# Shaping a nanobody against a Pseudomonas PAAR protein

A serine in a loop, just ahead of a run of leucines, marks this site on the target, a PAAR domain-containing protein from Pseudomonas. The binder is a nanobody that meets the site through its CDR2 and CDR3 loops. All structures and binding effects here are model predictions, and experiments might show otherwise.

Target sequence: MQKTAYSPLYNNDVTYEYLRGLDRPPVSEEALATFSPAALAQVRESEAYKQAHPCTGIFRVAAEGGHTRNGGVIVRGTLGVEFRLADGREVAGARVGDCAVYPDGTEAQVVTGAGKANSQMALVGSRLSNGDEIINTPQGSLLLLQRKDVAWPDDFLPDVEN

Starting nanobody: QVQLVESGGGLVQAGGSLRLSCAASGRTVSDLTMGWFRQAPGKEREFVAAIMWGDLAIYYADSVKGRFTISRDNAKNTVYLQMNSLKPEDTAVYYCAANFLAYGELPNPRWYYYWGQGTQVTVSS

Here is the predicted structure of the unmutated complex.
């Protein structure tokens, strides 16, 4: 049984060009001509919103196989979201309350995440009960976008109390 | 260029089941993030479920989790919404939606650029 198969690990560090790409219209003028009035209205609202609030950063969703700064690994995700990795493996997303396991066998729990509105998803950048931090994830596609002048809810990656 | 056509709506009694279909043309559904939204008369459009490009993630609204299942059939270029244990509160026009993006705020309709015309689901008590 091979345990060494590997897929890429992703973090939140992206170029300015990547961020600009997230806001580019994916639909040509020719395609827009075929849209219903309701679809056109939705596209216009979306484009106006992106113009007013350009993307300034991302947060990727943590999953089984993600690492923490101090050597922990997320071993079991309970988010109820499954990811299909490039190597064909399926891994579950993680959420607040899930654990990282360290080489010495100790554990720490994820204590911050994306908040109730986002199912308490664990993110690259989430903090752990031992003060550690999730630094990467094996899935690169599910992410949340930070936007200029748009505040996150108070329970999004809150400061760790106590 | 991408066109989406919903079908499978209808009248059903509470506790019943329906399967909605969203047939895509102009692009393969495996290259799209697909979502289902619904809108009852006089209400805002509401997220129901989404499946990311390449089946990379599947996400459900809390109100339908455990009752509805989204799936993709690449051979038929079609996305499905299997709706079980239907309630009168599920009565709405259901819309299929899509975008090209392999990321996202999946519940937010702002990021979906292609929309179908909708199919009516009516759940009688």
């Amino acid at each position: 049984m091979q345990k060494t198969a590997y897929s890429p690990l992703y973090n939140n560090d992206v170029t300015y060009e990547y961020l600009r790409g997230l806001d580019r219209p994916p639909v040509s003028e020719e395609a827009l001509a075929t849209f219903s009035p309701a679809a056109l209205a939705q596209v216009r609202e979306s484009e106006a919103y992106k113009q007013a609030h350009p993307c300034t950063g991302i947060f990727r969703v943590a999953a089984e196989g993600g690492h923490t700064r101090n050597g922990g690994v997320i071993v079991r995700g309970t988010l109820g979201v499954e990811f299909r990795l490039a190597d064909g493996r399926e891994v579950a997303g993680a959420r607040v309350g899930d654990c990282a396991v360290y080489p010495d066998g100790t554990e720490a729990q994820v204590v911050t995440g994306a908040g109730k509105a986002n199912s308490q998803m664990a993110l690259v950048g989430s903090r752990l009960s031992n003060g550690d931090e999730i630094i990467n994830t094996p899935q690169g596609s599910l992410l949340l976008l930070q936007r200029k002048d748009v505040a996150w809810p108070d329970d999004f990656l809150p400061d760790v109390e106590n | 260029q991408v066109q989406l056509v919903e079908s499978g709506g209808g009248l059903v009694q509470a506790g019943g089941s329906l399967r909605l279909s969203c047939a895509a043309s102009g692009r393969t559904v495996s290259d799209l993030t697909m979502g289902w939204f619904r809108q009852a008369p006089g209400k805002e459009r509401e997220f129901v479920a989404a499946i990311m490009w390449g089946d990379l993630a599947i996400y459900y609204a809390d109100s339908v989790k455990g009752r509805f299942t989204i799936s993709r059939d690449n051979a038929k270029n079609t996305v499905y919404l299997q709706m079980n244990s239907l309630k009168p509160e599920d009565t709405a026009v259901y819309y299929c939606a899509a975008n090209f993006l392999a990321y996202g705020e999946l519940p937010n309709p702002r990021w979906y650029y292609y929309w179908g015309q909708g199919t009516q689901v009516t759940v009688s008590s």

Residues are numbered sequentially along each chain, not by an antibody scheme. Each trial changes the template, meaning the best nanobody so far, and is judged against it.

## 1. Leu56→Glu

Leu56, in CDR2, rests against target Ser141. What does Leu56→Glu do to the strength of the complex?

Prediction: It weakens it, and the template stays. The variant has no reliable placement, so contacts cannot explain the loss.

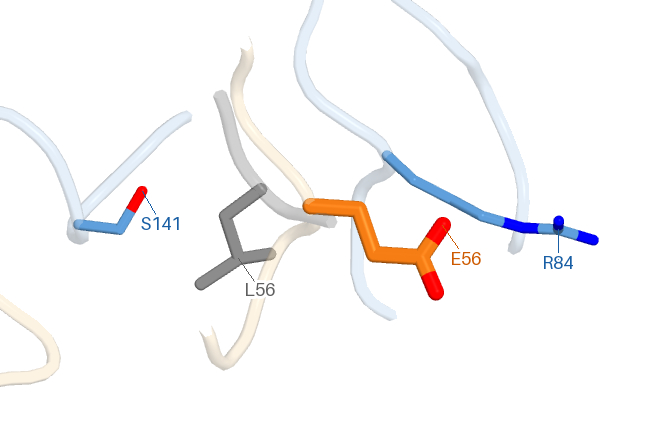
Leu56→Glu, with the old side chain gray, the new one orange, and target Arg84 and Ser141 blue. Only one of the repeated predictions is pictured each time, with dashes for its possible hydrogen bonds; only those that persist from model to model count as bonds in the text.

## 2. Tyr113→Asp

Tyr113, in CDR3, lies against target Pro26 and Val43. Would you expect Tyr113→Asp to loosen the binder's hold?

Prediction: Yes, it loosens, and the change is dropped. The new contacts are uncertain, but this template may depend on the ring covering those nonpolar residues.

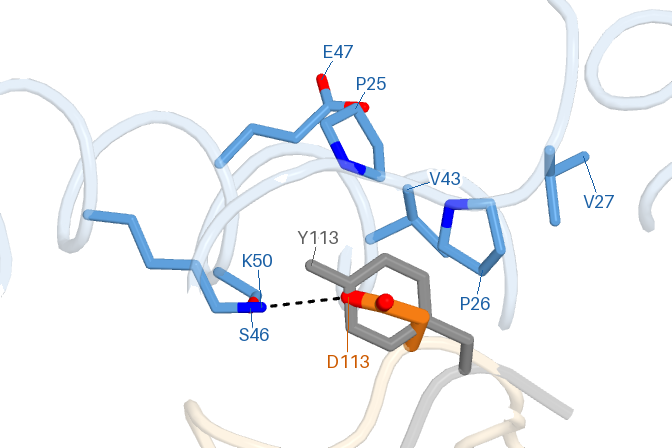
Tyr113→Asp near target Pro26, Val43 and Lys50.

## 3. Ala57→Tyr/Tyr113→Ser

Ala57, in CDR2, touches target Phe83, while binder Tyr113 covers target Pro26 and Val43. Does Ala57→Tyr/Tyr113→Ser compromise binding?

Prediction: Yes, severely, so the template stands. No dependable arrangement emerges. Crowding at position 57 or lost packing at 113 could be responsible.

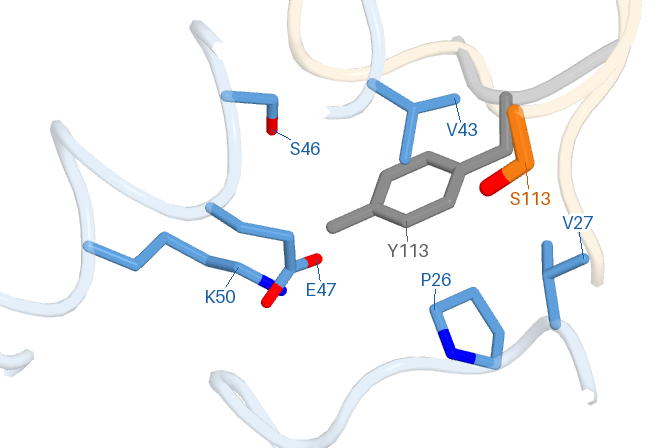
Tyr113→Ser overlaid on the earlier design's pose, near target Pro26 and Val43.

## 4. Glu105→Met

Glu105, in CDR3, leans on target Leu145, a strand residue, and hydrogen-bonds to its backbone. Does the Glu105→Met variant lose or gain affinity?

Prediction: It loses affinity and is set aside. Its placement is unclear, though methionine's side chain is probably a poor substitute in that hydrogen bond.

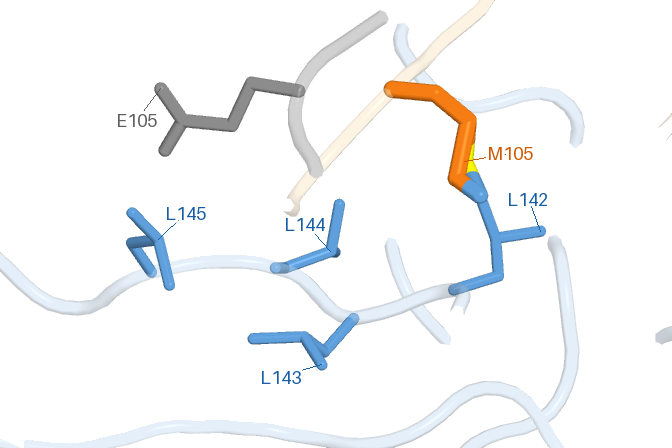
Glu105→Met beside target Leu142 through Leu145.

## 5. Leu106→Lys

Leu106, in CDR3, nestles against target Leu142. Does Leu106→Lys reduce how well the binder holds on?

Prediction: Yes, the hold is greatly reduced, and leucine stays. The bound geometry is unresolved, but putting a charge into a hydrophobic contact is probably costly.

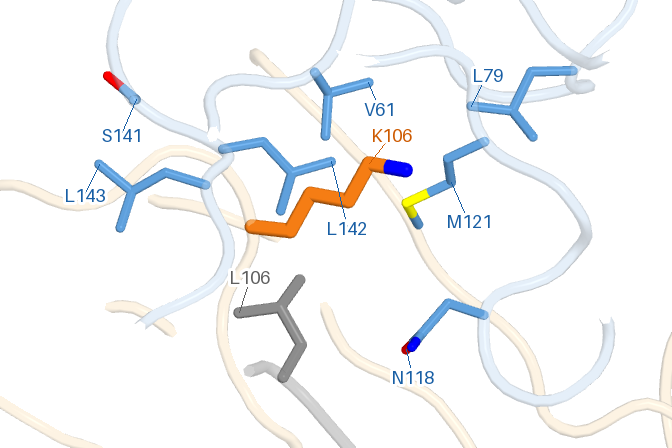
Leu106→Lys overlaid on the earlier design's pose, near target Leu79, Met121 and Leu142.

## 6. Arg110→Ser

Arg110, in CDR3, lies along target Tyr49 and makes a backbone hydrogen bond to target Ser46. Would you expect Arg110→Ser to destabilise the complex?

Prediction: Yes, markedly, so the template is kept. The variant cannot be placed with confidence. Serine may be too short to cover the tyrosine on this helix.

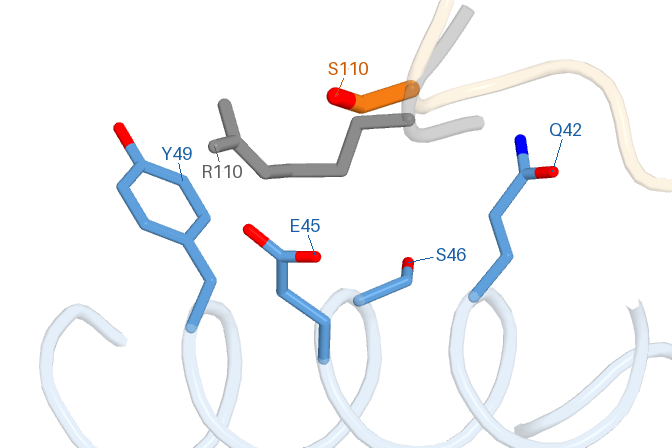
Arg110→Ser beside target Glu45, Ser46 and Tyr49.

## 7. Phe100→Ile

Phe100, in CDR3, only grazes target Pro26. What does Phe100→Ile do to the strength of the complex?

Prediction: It strengthens it, and this variant becomes the template. Ile100 sits against target Pro26. Binder Gly104 gains backbone-to-backbone hydrogen bonds with target Ser141 and Leu143, and binder Tyr103 also meets that serine. Meanwhile, binder Asp55 loses its salt bridge to target Arg84, and binder Trp111 leaves target Tyr49 and Lys50. The branched side chain may fit the proline better, letting CDR3 settle along the target's backbone.

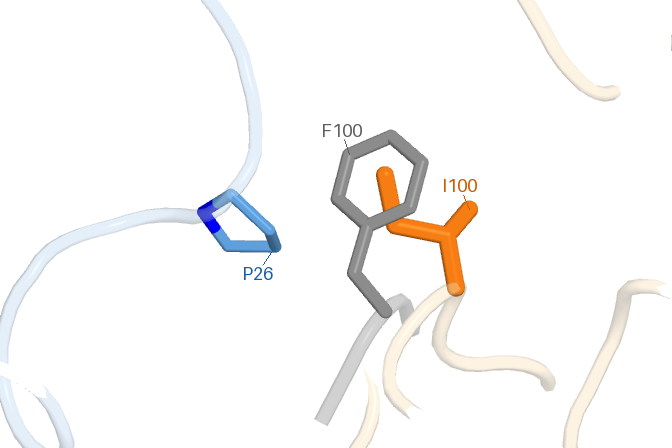
Phe100→Ile beside target Pro26.

## 8. Glu105→Trp

Binder Glu105 now touches target Leu144 and Leu145, still hydrogen-bonding to the latter's backbone. Would you expect Glu105→Trp to loosen the hold?

Prediction: Yes, considerably, and glutamate stays. No trustworthy pose results. Since methionine also loses, hydrophobic bulk seems unable to replace the polar contact, even among leucines.

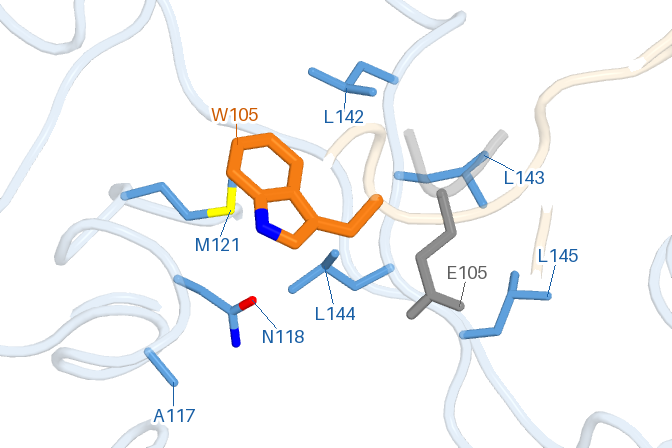
Glu105→Trp near target Met121, Leu144 and Leu145.

## 9. Leu101→Val/Tyr113→Leu

Leu101, in CDR3, contacts target Pro26. Binder Tyr113 now covers target Pro25, Pro26 and Val43 and hydrogen-bonds to target Lys50. Does Leu101→Val/Tyr113→Leu compromise binding?

Prediction: Yes, badly, and both changes are discarded. The interface is uncertain. Both replacements are smaller and may leave gaps around the prolines, but their effects cannot be separated.

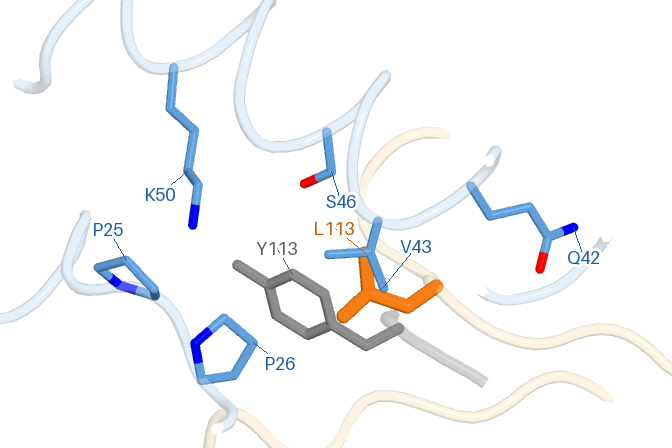
Tyr113→Leu near target Pro25, Pro26, Val43 and Lys50.

## 10. Leu101→Lys/Gly104→Glu/Arg110→Asn/Tyr113→Leu

Binder Leu101 and Tyr113 both touch target Pro26, and binder Gly104 pairs with the backbone of target Ser141 and Leu143. Binder Arg110 contacts target Ser46 and Tyr49 and forms a salt bridge with target Glu45. Does Leu101→Lys/Gly104→Glu/Arg110→Asn/Tyr113→Leu lose or gain affinity?

Prediction: It loses a great deal, leaving the template unchanged. With no settled pose and so much of CDR3 altered, no single change can be blamed.

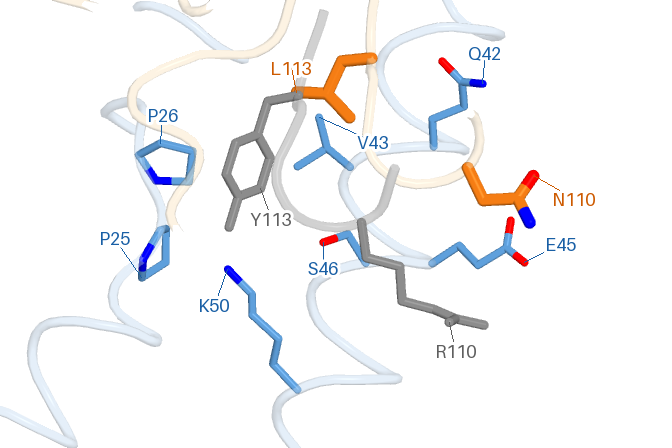
Arg110→Asn/Tyr113→Leu near target Pro26, Glu45, Ser46 and Lys50.

## 11. Leu106→Tyr

Binder Leu106 still sits against target Leu142. Does Leu106→Tyr reduce the binder's grip?

Prediction: Yes, sharply, so leucine remains. Tyrosine's contacts cannot be assigned reliably. Together with the lysine result, this suggests a snug nonpolar space that tolerates neither a charge nor a large, polar-tipped ring.

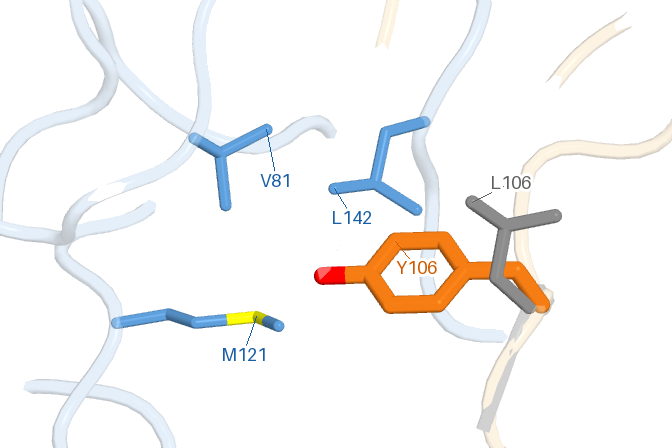
Leu106→Tyr overlaid on the earlier design's pose, near target Val81, Met121 and Leu142.

## 12. Gly104→Arg

Binder Gly104 hydrogen-bonds, backbone to backbone, with target Ser141 and Leu143. Would you expect Gly104→Arg to destabilise the complex?

Prediction: Yes, it is likely destabilised, and glycine stays. Arg104 merely brushes target Ser141 through Leu143, and the backbone bonds disappear. Among other shifts, binder Tyr113 loses its hydrogen bond to target Lys50, while binder Trp111 trades target Leu145 for Lys50 and Arg147. Having no side chain probably lets glycine bring the backbones together.

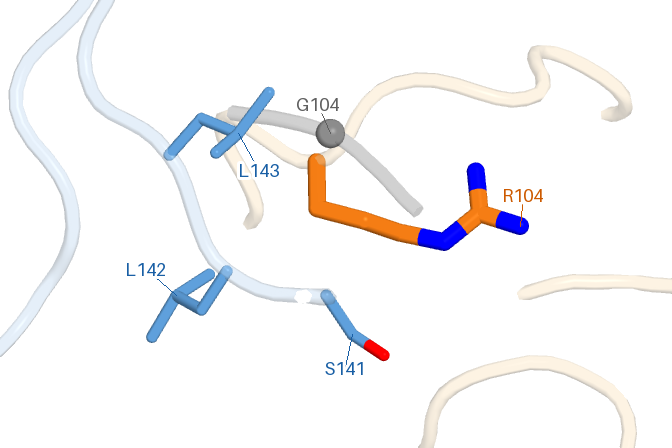
Gly104→Arg beside target Ser141, Leu142 and Leu143.

## 13. Pro109→Arg

Pro109, in CDR3, has no lasting contact with the target. What does Pro109→Arg do to the strength of the complex?

Prediction: It strengthens it, giving a new template. Arg109 forms a salt bridge with target Glu45. Binder Arg110 adds a backbone hydrogen bond to target Lys50, and binder Leu56 meets target Arg84. The gain plausibly comes from a long, positive side chain reaching the acidic helix residue from a previously idle position.

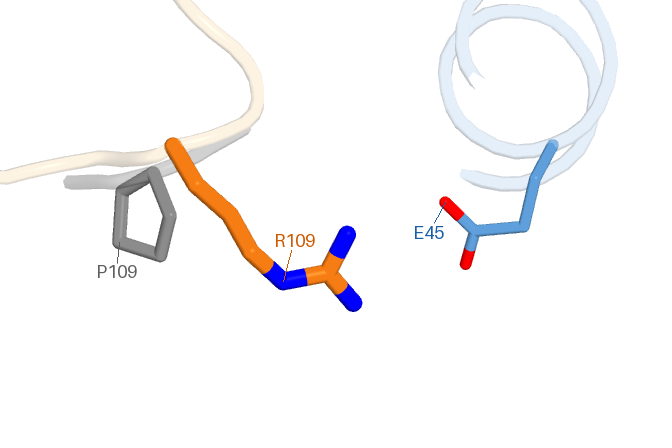
Pro109→Arg beside target Glu45.

## 14. Leu101→Arg/Ala102→Asp

In CDR3, Leu101 rests on target Pro26 and Ala102 hardly reaches target Ser141. Would you expect Leu101→Arg/Ala102→Asp to loosen the hold?

Prediction: No, it tightens it, and both changes enter the template. Arg101 keeps the proline contact and hydrogen-bonds to the backbone of target Gly21, Leu22 and Arg24. Asp102 only skims the serine. Binder Tyr103 shifts from target Ser141 to Leu143 and bonds to the backbone of target Leu22. Arginine's hydrogen-bond donors suit the exposed carbonyls at a helix end, which may explain the gain, although neither change is tested alone.

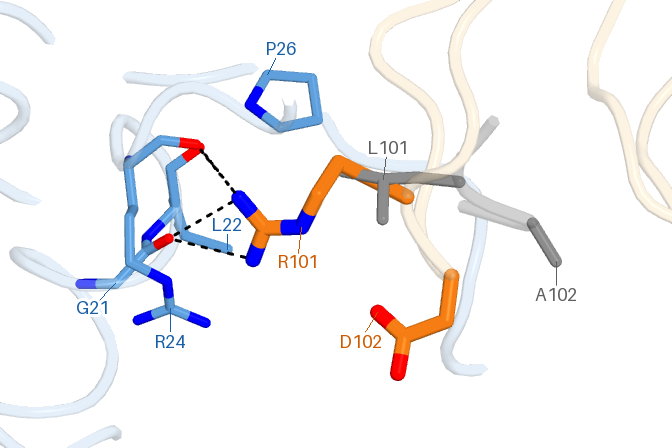
Leu101→Arg/Ala102→Asp with target Gly21, Leu22, Arg24 and Pro26.

## 15. Leu56→Glu/Tyr103→Phe/Arg110→Phe/Tyr113→Asp

Binder Leu56 pairs with the backbone of target Arg84, and binder Tyr103 engages target Leu22 and Leu143. Binder Arg110 salt-bridges to target Glu45 and lies along target Ser46 and Tyr49. Binder Tyr113 covers target Pro25 through Val27 and Val43, hydrogen-bonding to target Glu47 and Lys50. Does Leu56→Glu/Tyr103→Phe/Arg110→Phe/Tyr113→Asp compromise binding?

Prediction: No, it is an improvement, and all four changes carry forward. Glu56 forms a salt bridge with target Arg84, while binder Asp55 takes over the backbone pairing. Phe103 touches target Leu22 and Ser141, without tyrosine's hydrogen bond. Phe110 spreads across target Glu45, Ser46 and Tyr49, and Asp113 retains only target Pro26 and Val27.

Leu56→Glu and Tyr113→Asp each lose alone in the starting design, so their effects apparently depend on their surroundings, or the other changes outweigh them. None earns the credit individually.

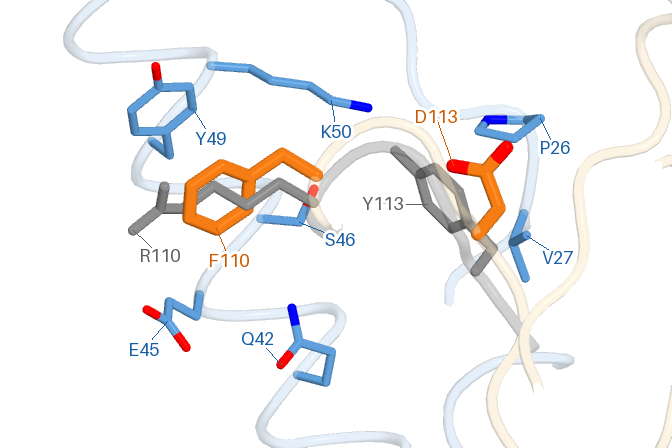
Arg110→Phe/Tyr113→Asp near target Pro26, Val27, Glu45 and Tyr49.

## 16. Asp102→Val

Binder Asp102 makes only glancing contact with target Ser141. Does the Asp102→Val variant lose or gain affinity?

Prediction: It loses heavily, and aspartate stays. Valine's contact is just as faint. Elsewhere, binder Asp55 stops resting on target Arg84, and framework Lys65 of the binder loses its hydrogen bond to the backbone of target Leu79. The local contacts do not explain so large a loss.

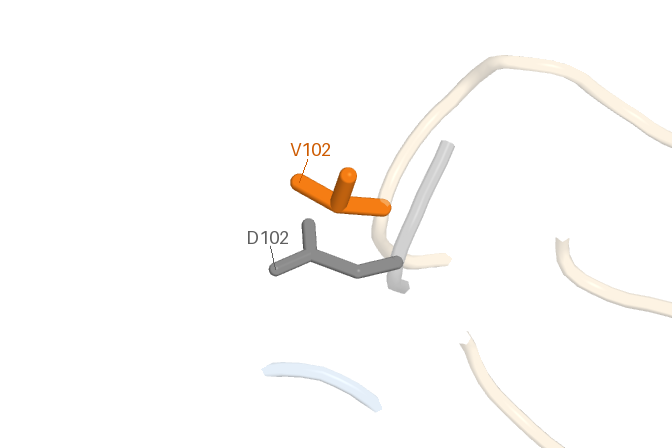
Asp102→Val, with no target residue close enough to draw.

## What this target wants from a binder

The best design comes from trial 15 and is predicted to bind far better than the start. It carries Leu56→Glu/Phe100→Ile/Leu101→Arg/Ala102→Asp/Tyr103→Phe/Pro109→Arg/Arg110→Phe/Tyr113→Asp.

Final nanobody: QVQLVESGGGLVQAGGSLRLSCAASGRTVSDLTMGWFRQAPGKEREFVAAIMWGDEAIYYADSVKGRFTISRDNAKNTVYLQMNSLKPEDTAVYYCAANIRDFGELPNRFWYDYWGQGTQVTVSS

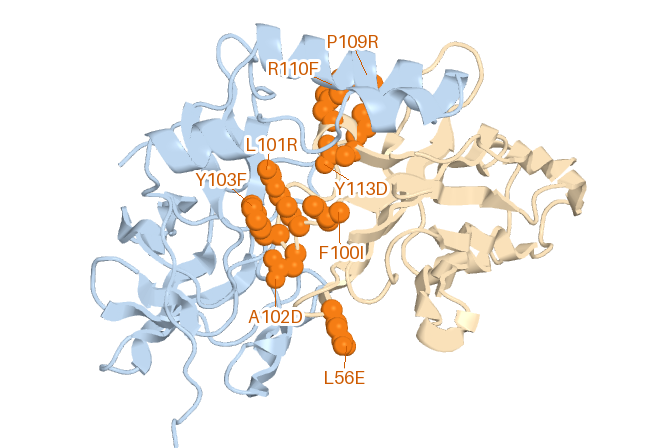
The final complex, with the target pale blue, the binder pale orange and side chains that differ from the start as orange spheres.

The predictions favor a CDR3 lying close along target Ser141 through Leu145, with an aromatic ring at binder position 103, glycine at 104, hydrogen-bonding glutamate at 105 and leucine at 106. Near target Gly21 through Pro26, they favor binder Ile100 for packing and Arg101 for reaching backbone carbonyls. The target helix bearing Glu45 and Tyr49 suits a positive charge at binder position 109 and a large side chain at 110. In CDR2, the favored design presents Asp55 and Glu56 to target Arg84.

The predictions argue against bulk at binder position 104, hydrophobic replacements at 105, lysine or tyrosine at 106, small polar residues at 110 and valine at 102. Acidic residues at 56 and 113 are favored only in combination with other changes, so judge them in the template where they will sit.